# A nanobody against a bacterial ParE-like toxin domain

The starting design is a nanobody (VHH) that sets all three CDR loops against its target, a bacterial ParE-like toxin domain-containing protein.

Target sequence: MKHYTSSDFWELYWKLPIEIRELADKNYELLKENPRHPSIRLKRIEELWSARVGQNYRVIGIDAPDGIQWIWIGSHADYDKFIA

Starting nanobody: QVQLVESGGGLVQPGGSLRLSCAASGFRFPLSAMNWVRQPPGKGLEWVSGISITSSTTTYADSVEGRFTIIRDNDKKMVYLQMTSLKTEDTAVYYCAKDKRPPSYIYRNPSFLDSEGQGTQVTVSS

Predicted starting complex, target first:
């Protein structure tokens, strides 16, 4: 399973607090090593993919032919508005 | 239910400007790439422009690049097409469209897009 990131993802990433950006970087490395790592909580929701960045942040991805393209990162509150 | 409502079309002289609007509801608009397509008289749909979820990527057909600007407002769930330097060949019914699921990639082809609205007529004539 391969992982890709969109320009939208990076636009949102750079707006995050530095502590969250560092945690996202760590979680991305963990995800690449083990997609079932307990801290990641990778799951499918309808046509989307979801994962955690700490307690209060989430990432959203979409299917790619050979993996996942991550398109969004943000607060859990904003995530709940989209996923409802 | 998905709804896309286009407005802002009209009659304009060559060289003129118009701004089209699209009001969206019934889907996860902030997570959907958005596009404009158009149907010239007697022709099929052609893709005009696309915009990514944060506006970090905007794309244009060669025939409109440099003249048209696509804009989105995720809070208001609106997409706009600012058109300038209009030509008679820009005459068409314009539709906004979202990507089908699974999402289409960078290449924007009308066959991968859902145009749900009635469209808005743009007529460029002297």
């Amino acid at each position: 399973m391969k992982h890709y990131t969109s320009s939208d993802f990076w636009e949102l990433y750079w707006k995050l607090p530095i502590e969250i950006r560092e945690l996202a970087d760590k979680n991305y490395e963990l995800l690449k090593e083990n997609p079932r790592h307990p801290s990641i909580r990778l799951k499918r929701i309808e046509e989307l993919w979801s994962a955690r960045v700490g307690q209060n942040y989430r990432v959203i991805g979409i299917d790619a032919p050979d993996g996942i393209q991550w398109i969004w990162i943000g607060s859990h509150a904003d995530y709940d508005k989209f996923i409802a | 239910q998905v709804q896309l409502v286009e407005s802002g079309g009209g009659l304009v002289q060559p060289g003129g400007s118009l701004r089209l609007s699209c009001a969206a509801s019934g889907f996860r608009f902030p997570l959907s790439a958005m596009n404009w397509v158009r149907q010239p008289p007697g022709k099929g749909l052609e893709w005009v422009s696309g915009i990514s979820i944060t506006s970090s990527t905007t794309t244009y057909a060669d025939s409109v690049e440099g003249r048209f600007t696509i804009i989105r407002d995720n809070d208001k769930k609106m997409v706009y097409l600012q058109m300038t330097s209009l030509k008679t060949e820009d005459t068409a019914v314009y539709y906004c469209a979202k990507d089908k699921r699974p999402p289409s990639y960078i290449y924007r082809n009308p066959s991968f897009l859902d145009s749900e609205g009635q469209g808005t007529q743009v007529t460029v004539s002297s």

Numbering is sequential along each chain and follows no antibody scheme. In CDR1, Arg28 forms salt bridges with target Glu46 and Glu47, and joins Pro30 and Leu31 around target Phe82. In CDR2, Ser52, Thr54, Ser56 and the backbone of Ile53 hydrogen-bond to Asp8 on a target helix. In CDR3, Pro103 rests on Ile62 in a target strand.

All structures here are computed models of the complex, so every outcome is a prediction rather than a measurement. Each mutant is made from, and compared with, the baseline, meaning the best design so far.

## CDR3 near target Glu47 and Ile62

Pro102→Leu leaves predicted affinity about the same. The binder's proline has no steady partner, whereas leucine reaches target Glu47. The added contact brings no evident benefit, and the edit is not kept.

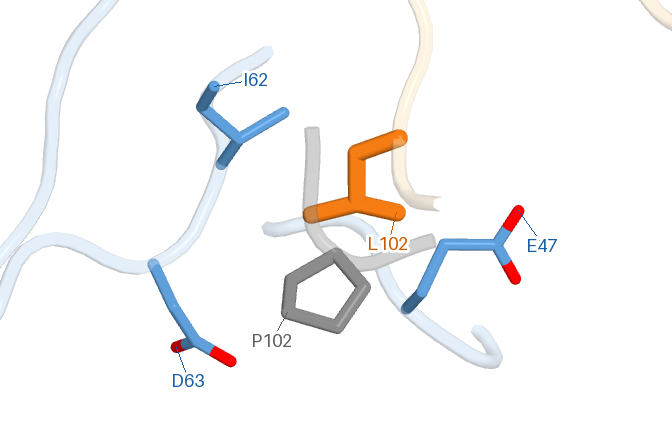
Pro102→Leu beside target Glu47, Ile62 and Asp63, with the old side chain in gray, the new one in orange and target residues in blue. Each close-up shows one of several predicted models, with close polar atoms joined by dashes; the discussion ignores those that don't recur across predictions.

Arg101→Lys/Pro103→Thr is predicted to bind more tightly and becomes the baseline. Neither residue at binder position 101 steadily contacts the target, and Thr103 only grazes target Ile62, where proline rested. Their neighbors gain, however: Pro102 settles against target Glu47, and Ser104 hydrogen-bonds to target Gln69. Binder Arg28 loses its salt bridge to target Glu47. The loop may seat better overall, but neither edit can be credited alone.

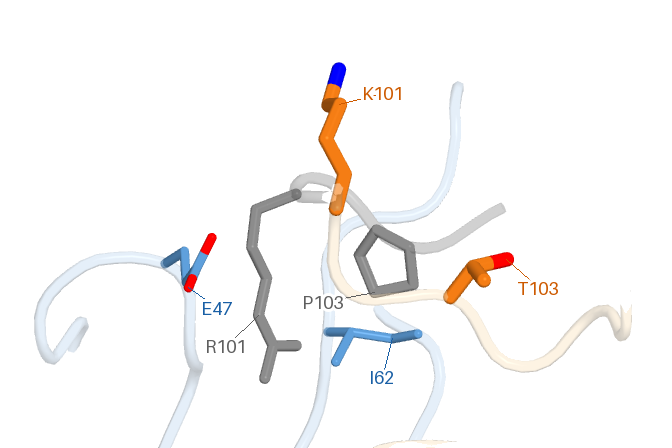
Arg101→Lys/Pro103→Thr with target Glu47 and Ile62.

## Around target Asp8 and Phe82

Ser56→Ala is predicted to be harmless, but offers no gain and is not kept. Hydrogen bonds to target Ser7 and Asp8 give way to simple packing against the same residues, suggesting that those bonds contribute little net stability.

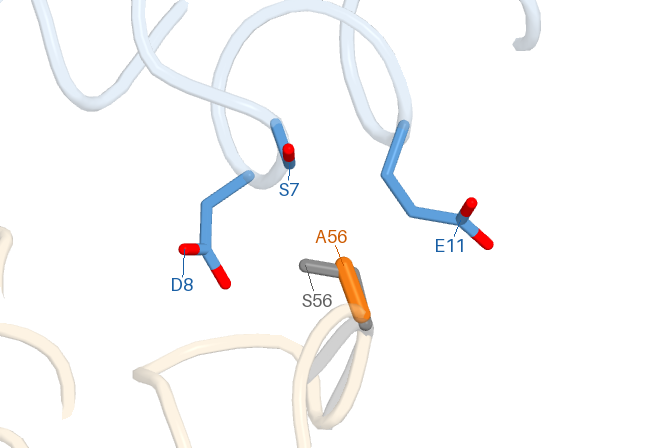
Ser56→Ala with target Ser7, Asp8 and Glu11.

With Pro30→Gly, predicted affinity is essentially unchanged. Removing the ring takes away most of this position's contact with target Phe82, so that contact appears dispensable. The baseline retains proline.

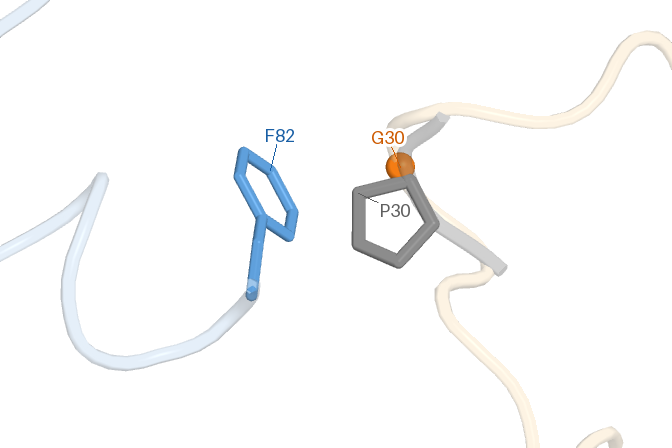
Pro30→Gly beside target Phe82.

Ser56→Ala/Ser104→Ala is expected to bind about as well as the baseline. Ala56 lies against target Ser7 and Asp8, and Ala104 against target Gln69, in place of the serines' hydrogen bonds. Such bonds may be worth little when water can satisfy the same groups. Neither edit is carried forward.

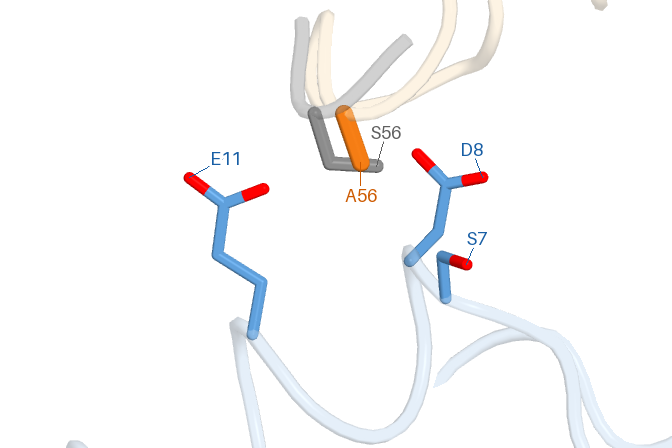
The Ser56→Ala edit of this mutant, with target Ser7, Asp8 and Glu11.

Ser56→Ile is expected to enhance affinity and joins the baseline. Like alanine, isoleucine trades the hydrogen bonds to target Ser7 and Asp8 for packing. Since alanine makes no difference, the gain plausibly comes from the larger, branched side chain covering more of the helix surface.

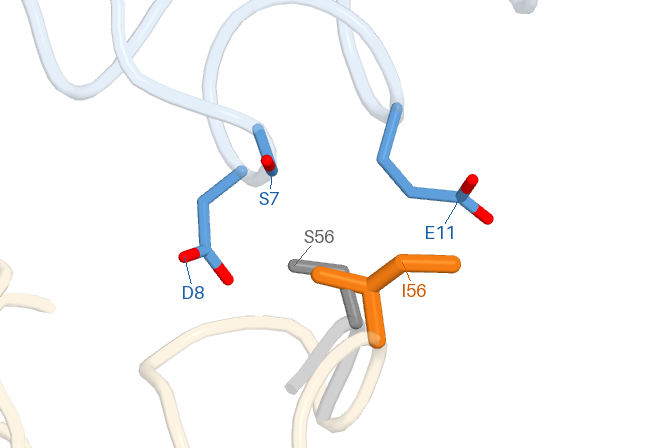
Ser56→Ile with target Ser7, Asp8 and Glu11.

Leu31→Val gives a better predicted binder and is carried forward. Leucine touches target Ile60, Trp72 and Phe82, while the shorter valine keeps only the aromatic partners. Valine may fit beside the rings with less strain, though the contacts alone do not explain the gain.

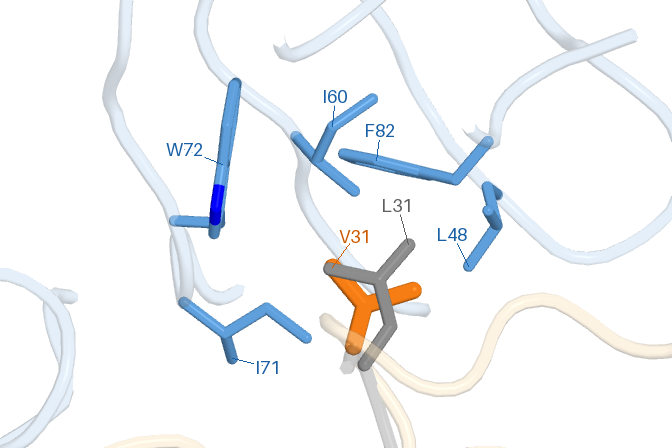
Leu31→Val among target Leu48, Ile60, Ile71, Trp72 and Phe82.

Thr57→Glu makes little difference to predicted affinity and is not adopted. Threonine has no stable contact with the target, while glutamate hydrogen-bonds to target Ser7. The cost of ordering a flexible, charged side chain and stripping away its water may cancel the benefit.

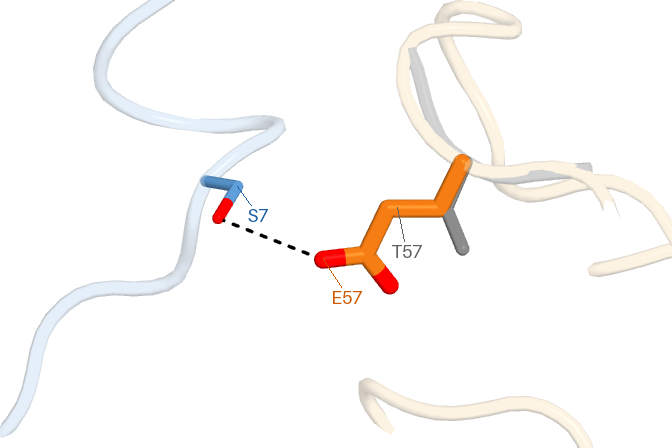
Thr57→Glu beside target Ser7.

## The prolines facing target Leu48 and Phe82

Pro102→Trp is predicted to bind much more weakly, so proline stays. In the current baseline, Pro102 nestles against target Glu47, Leu48 and Ile62. Tryptophan merely brushes them, probably because its bulky ring cannot settle there. A new contact between binder Ile53 and target Ile71 does not compensate.

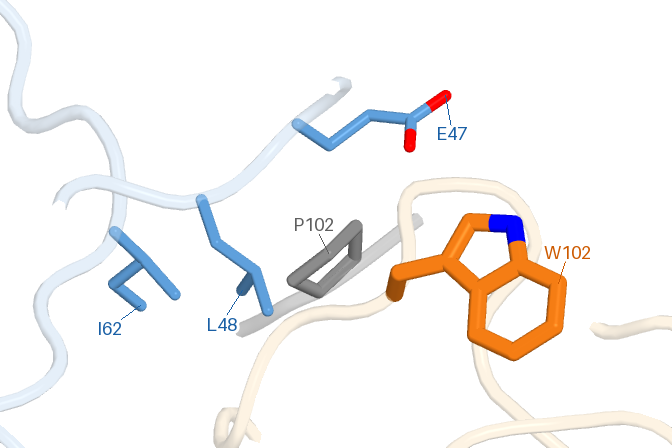
Pro102→Trp with target Glu47, Leu48 and Ile62.

For Pro30→Trp, predicted affinity is lower, and the edit is dropped. Tryptophan still meets target Phe82, but binder Val31 loses that ring, and binder Ile56 loses a contact it now has with target Glu11. Given that glycine is tolerated, the likely problem is extra bulk shifting other parts of the interface.

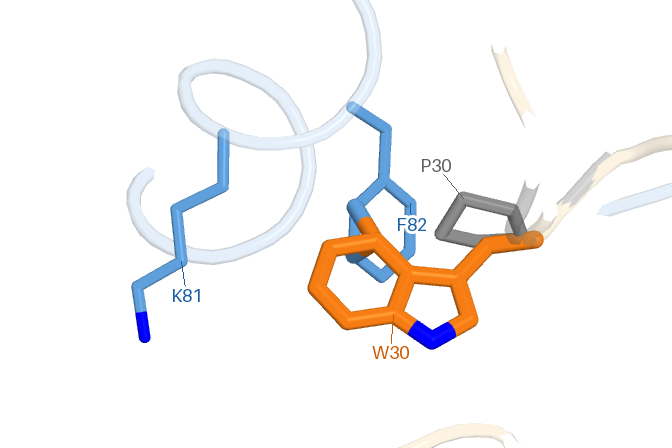
Pro30→Trp with target Lys81 and Phe82.

Pro102→Tyr is predicted to be harmful and is not kept. Tyrosine holds on to target Glu47 and Leu48 but loses target Ile62, while binder Ile53 again picks up target Ile71. The penalty is smaller than for tryptophan, consistent with more of proline's packing surviving.

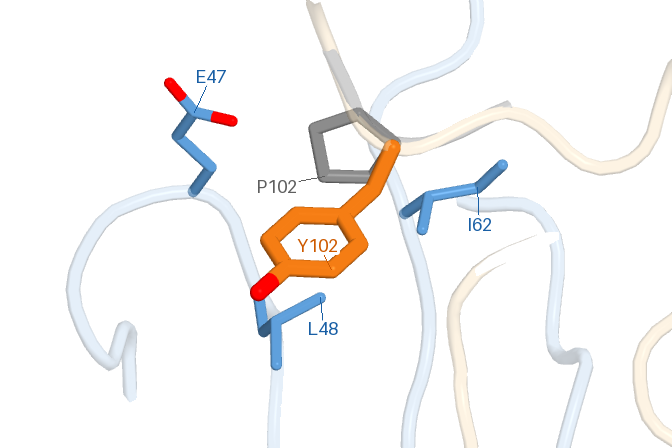
Pro102→Tyr with target Glu47, Leu48 and Ile62.

## CDR2 on the target helix, and the other loops

Val31→Ala/Ile56→Asn is a far poorer predicted binder, and the baseline stands. Ala31 keeps target Phe82 but exchanges target Trp72 for Leu48. Asn56 adds hydrogen bonds to target Ser7 and stays against Asp8, but no longer reaches Glu11. Elsewhere, binder Arg28 lets go of target Phe82, and binder Ile53 moves from target Trp72 to Ile71. Lost nonpolar packing is a plausible cause, though each edit's share is unknown.

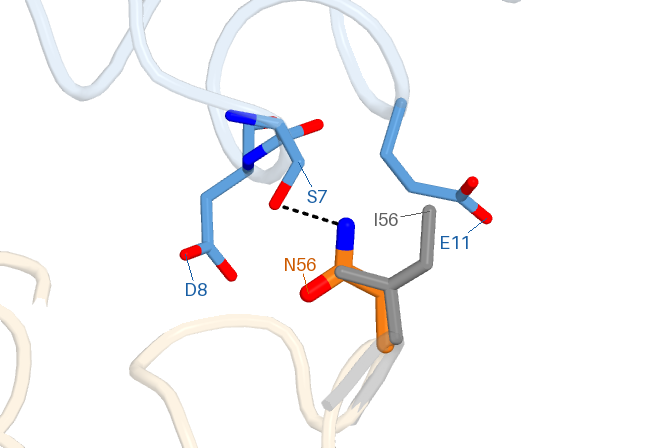
The Ile56→Asn edit of this mutant, with target Ser7, Asp8 and Glu11.

Ser52→Tyr/Thr103→Tyr is expected to reduce affinity sharply and is discarded. In the baseline, Ser52 hydrogen-bonds to target Asp8 and Thr103 skims target Ile62. The mutant cannot be placed reliably on the target, so its contacts are unknown, and crowding by either ring is only a guess.

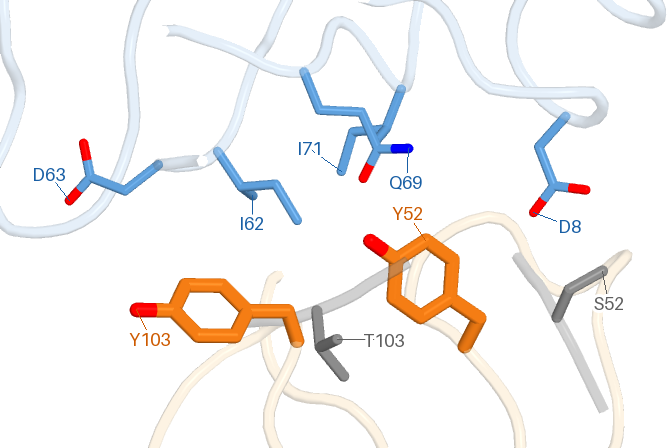
Ser52→Tyr/Thr103→Tyr with target Asp8, Ile62, Asp63, Gln69 and Ile71.

With Ser55→Tyr, predicted affinity is much lower, and serine is retained. Binder Ser55 makes only glancing contact with target Asp8, and the mutant yields no trustworthy arrangement to explain the loss. A small residue may be needed here to preserve the shape of CDR2.

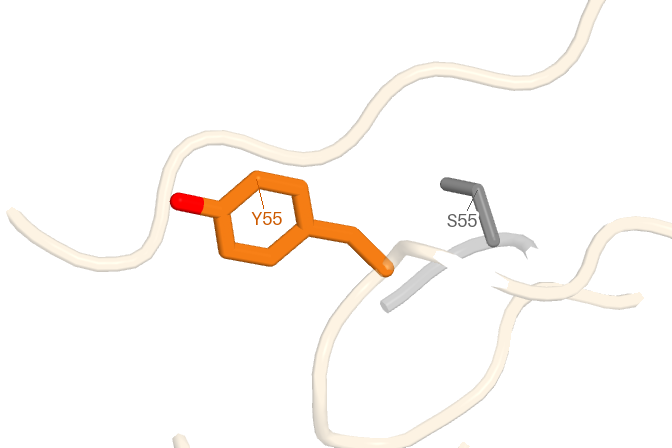
Ser55→Tyr, with no target residue near enough to be drawn.

Ile53→Leu/Pro102→Leu is predicted to bind more weakly, and neither edit is kept. Leu53 preserves the backbone hydrogen bond and packing with target Asp8, but swaps target Trp72 for Ile71. Leu102 keeps proline's partners and was neutral in the starting design. That points toward position 53, although the changed background leaves the attribution uncertain.

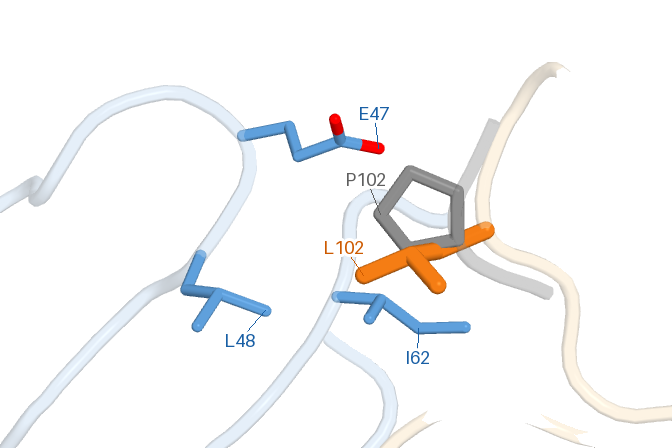
The Pro102→Leu edit of this mutant, with target Glu47, Leu48 and Ile62.

Ser52→Gly is predicted to be harmful, so serine remains. Without the hydroxyl, the hydrogen bond to target Asp8 disappears. Binder Ile56 also slips off that aspartate, while binder Ile53 gains target Ile71. Unlike the original serine at position 56, this one appears to help hold CDR2 in place.

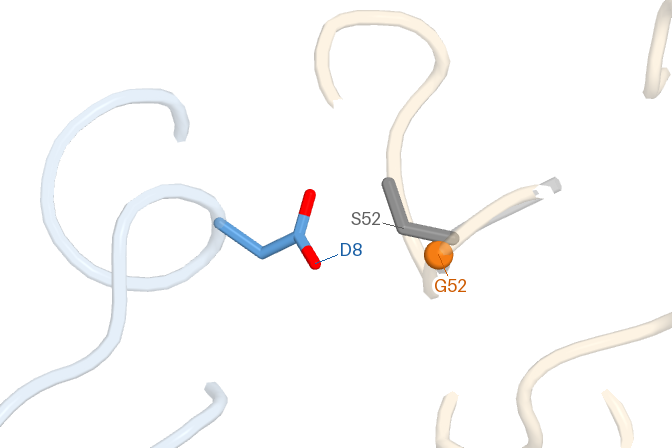
Ser52→Gly beside target Asp8.

## Across the interface, from target Glu47 to Asp8 and Phe82

Pro102→Asn gives a poorer predicted binder and is set aside. Asparagine leaves target Leu48 and Ile62 and scarcely reaches Glu47, and binder Ser104 loses its hydrogen bond to target Gln69. A polar, more flexible residue seems ill suited to this largely nonpolar patch.

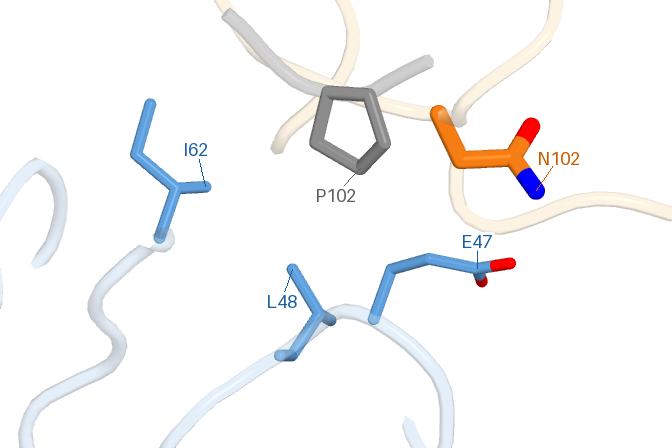
Pro102→Asn with target Glu47, Leu48 and Ile62.

For Pro30→Val/Ser52→Arg, predicted affinity is far lower, and the baseline is unchanged. Val30 still touches target Phe82, and Arg52 replaces serine's hydrogen bond with a salt bridge to target Asp8. Binder Thr54 gains a hydrogen bond to target Glu11, and binder Val31 reaches target Ile83. However, binder Arg28 and Val31 both part from target Phe82. The long arginine may displace the nanobody, though its effect is not isolated.

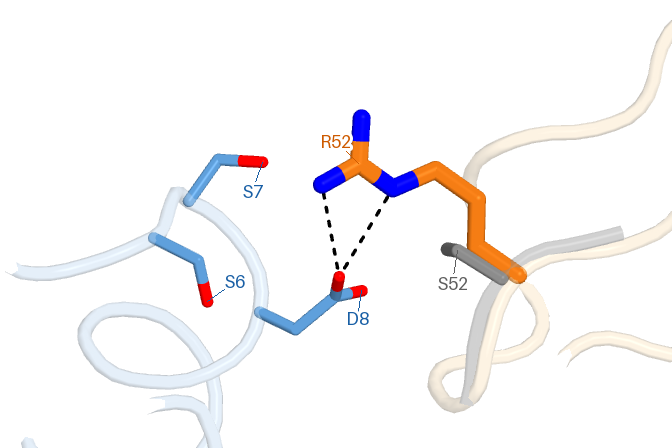
The Ser52→Arg edit of this mutant, with target Ser6, Ser7 and Asp8.

Arg28→Asn/Ile56→Asn is expected to reduce affinity greatly and is not adopted. Baseline Arg28 forms a salt bridge with target Glu46, and both lies against target Phe82 and Ile83 and hydrogen-bonds to their backbone. Asn28 offers only packing against target Leu48 and Phe82. Asn56 gives up isoleucine's coverage of the helix for hydrogen bonds to target Ser7. Either loss could contribute.

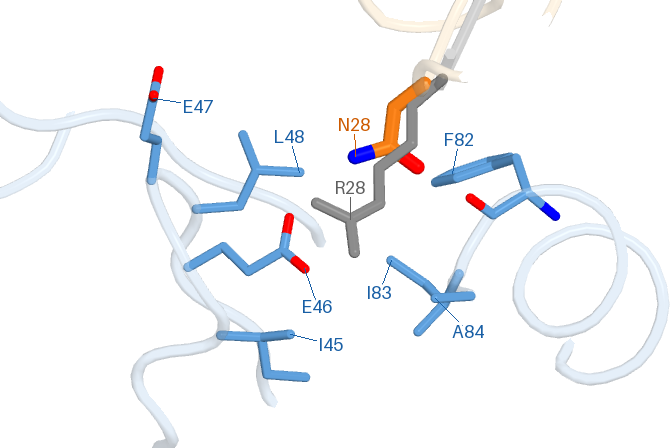
The Arg28→Asn edit of this mutant, with nearby target residues including Glu46, Leu48, Phe82 and Ile83.

## The whole interface

The best design carries Leu31→Val/Ser56→Ile/Arg101→Lys/Pro103→Thr. It is predicted to bind far more tightly than the starting nanobody, and its interface is modeled with confidence.

Final nanobody: QVQLVESGGGLVQPGGSLRLSCAASGFRFPVSAMNWVRQPPGKGLEWVSGISITSITTTYADSVEGRFTIIRDNDKKMVYLQMTSLKTEDTAVYYCAKDKKPTSYIYRNPSFLDSEGQGTQVTVSS

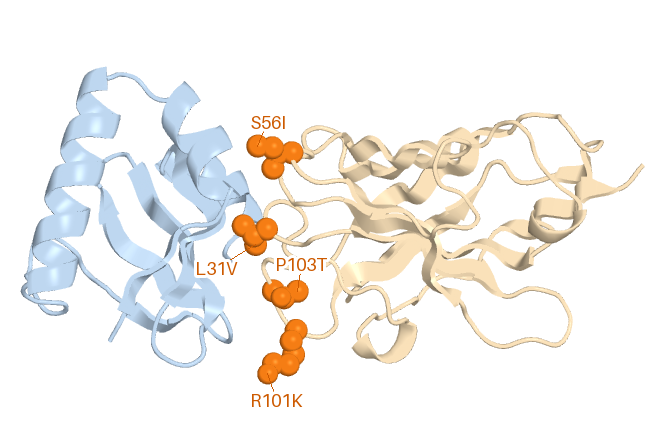
The final complex, with the target in pale blue, the binder in pale orange and side chains that differ from the start as orange spheres.

At the target's Asp8 helix, the predictions favor a polar center with aliphatic flanks. Binder Ser52, Thr54 and the Ile53 backbone hydrogen-bond to the aspartate, while the Ile53 side chain reaches target Trp72 and binder Ile56 covers target Ser7, Asp8 and Glu11.

On the target's hydrophobic face, they favor a compact valine at binder position 31, against target Trp72 and Phe82, and proline at binder position 102, against target Glu47, Leu48 and Ile62. Lys101 and Thr103 in the binder are favored as a pair. The long, positive Arg28 appears well suited to linking target Glu46 with the target's C-terminal backbone, although it is never edited alone.

The predictions argue against large aromatics at binder positions 30, 55 and 102, asparagine at 102, and replacing Ser52. An added hydrogen bond or salt bridge is no assurance of higher predicted affinity, especially when existing packing is lost along the way.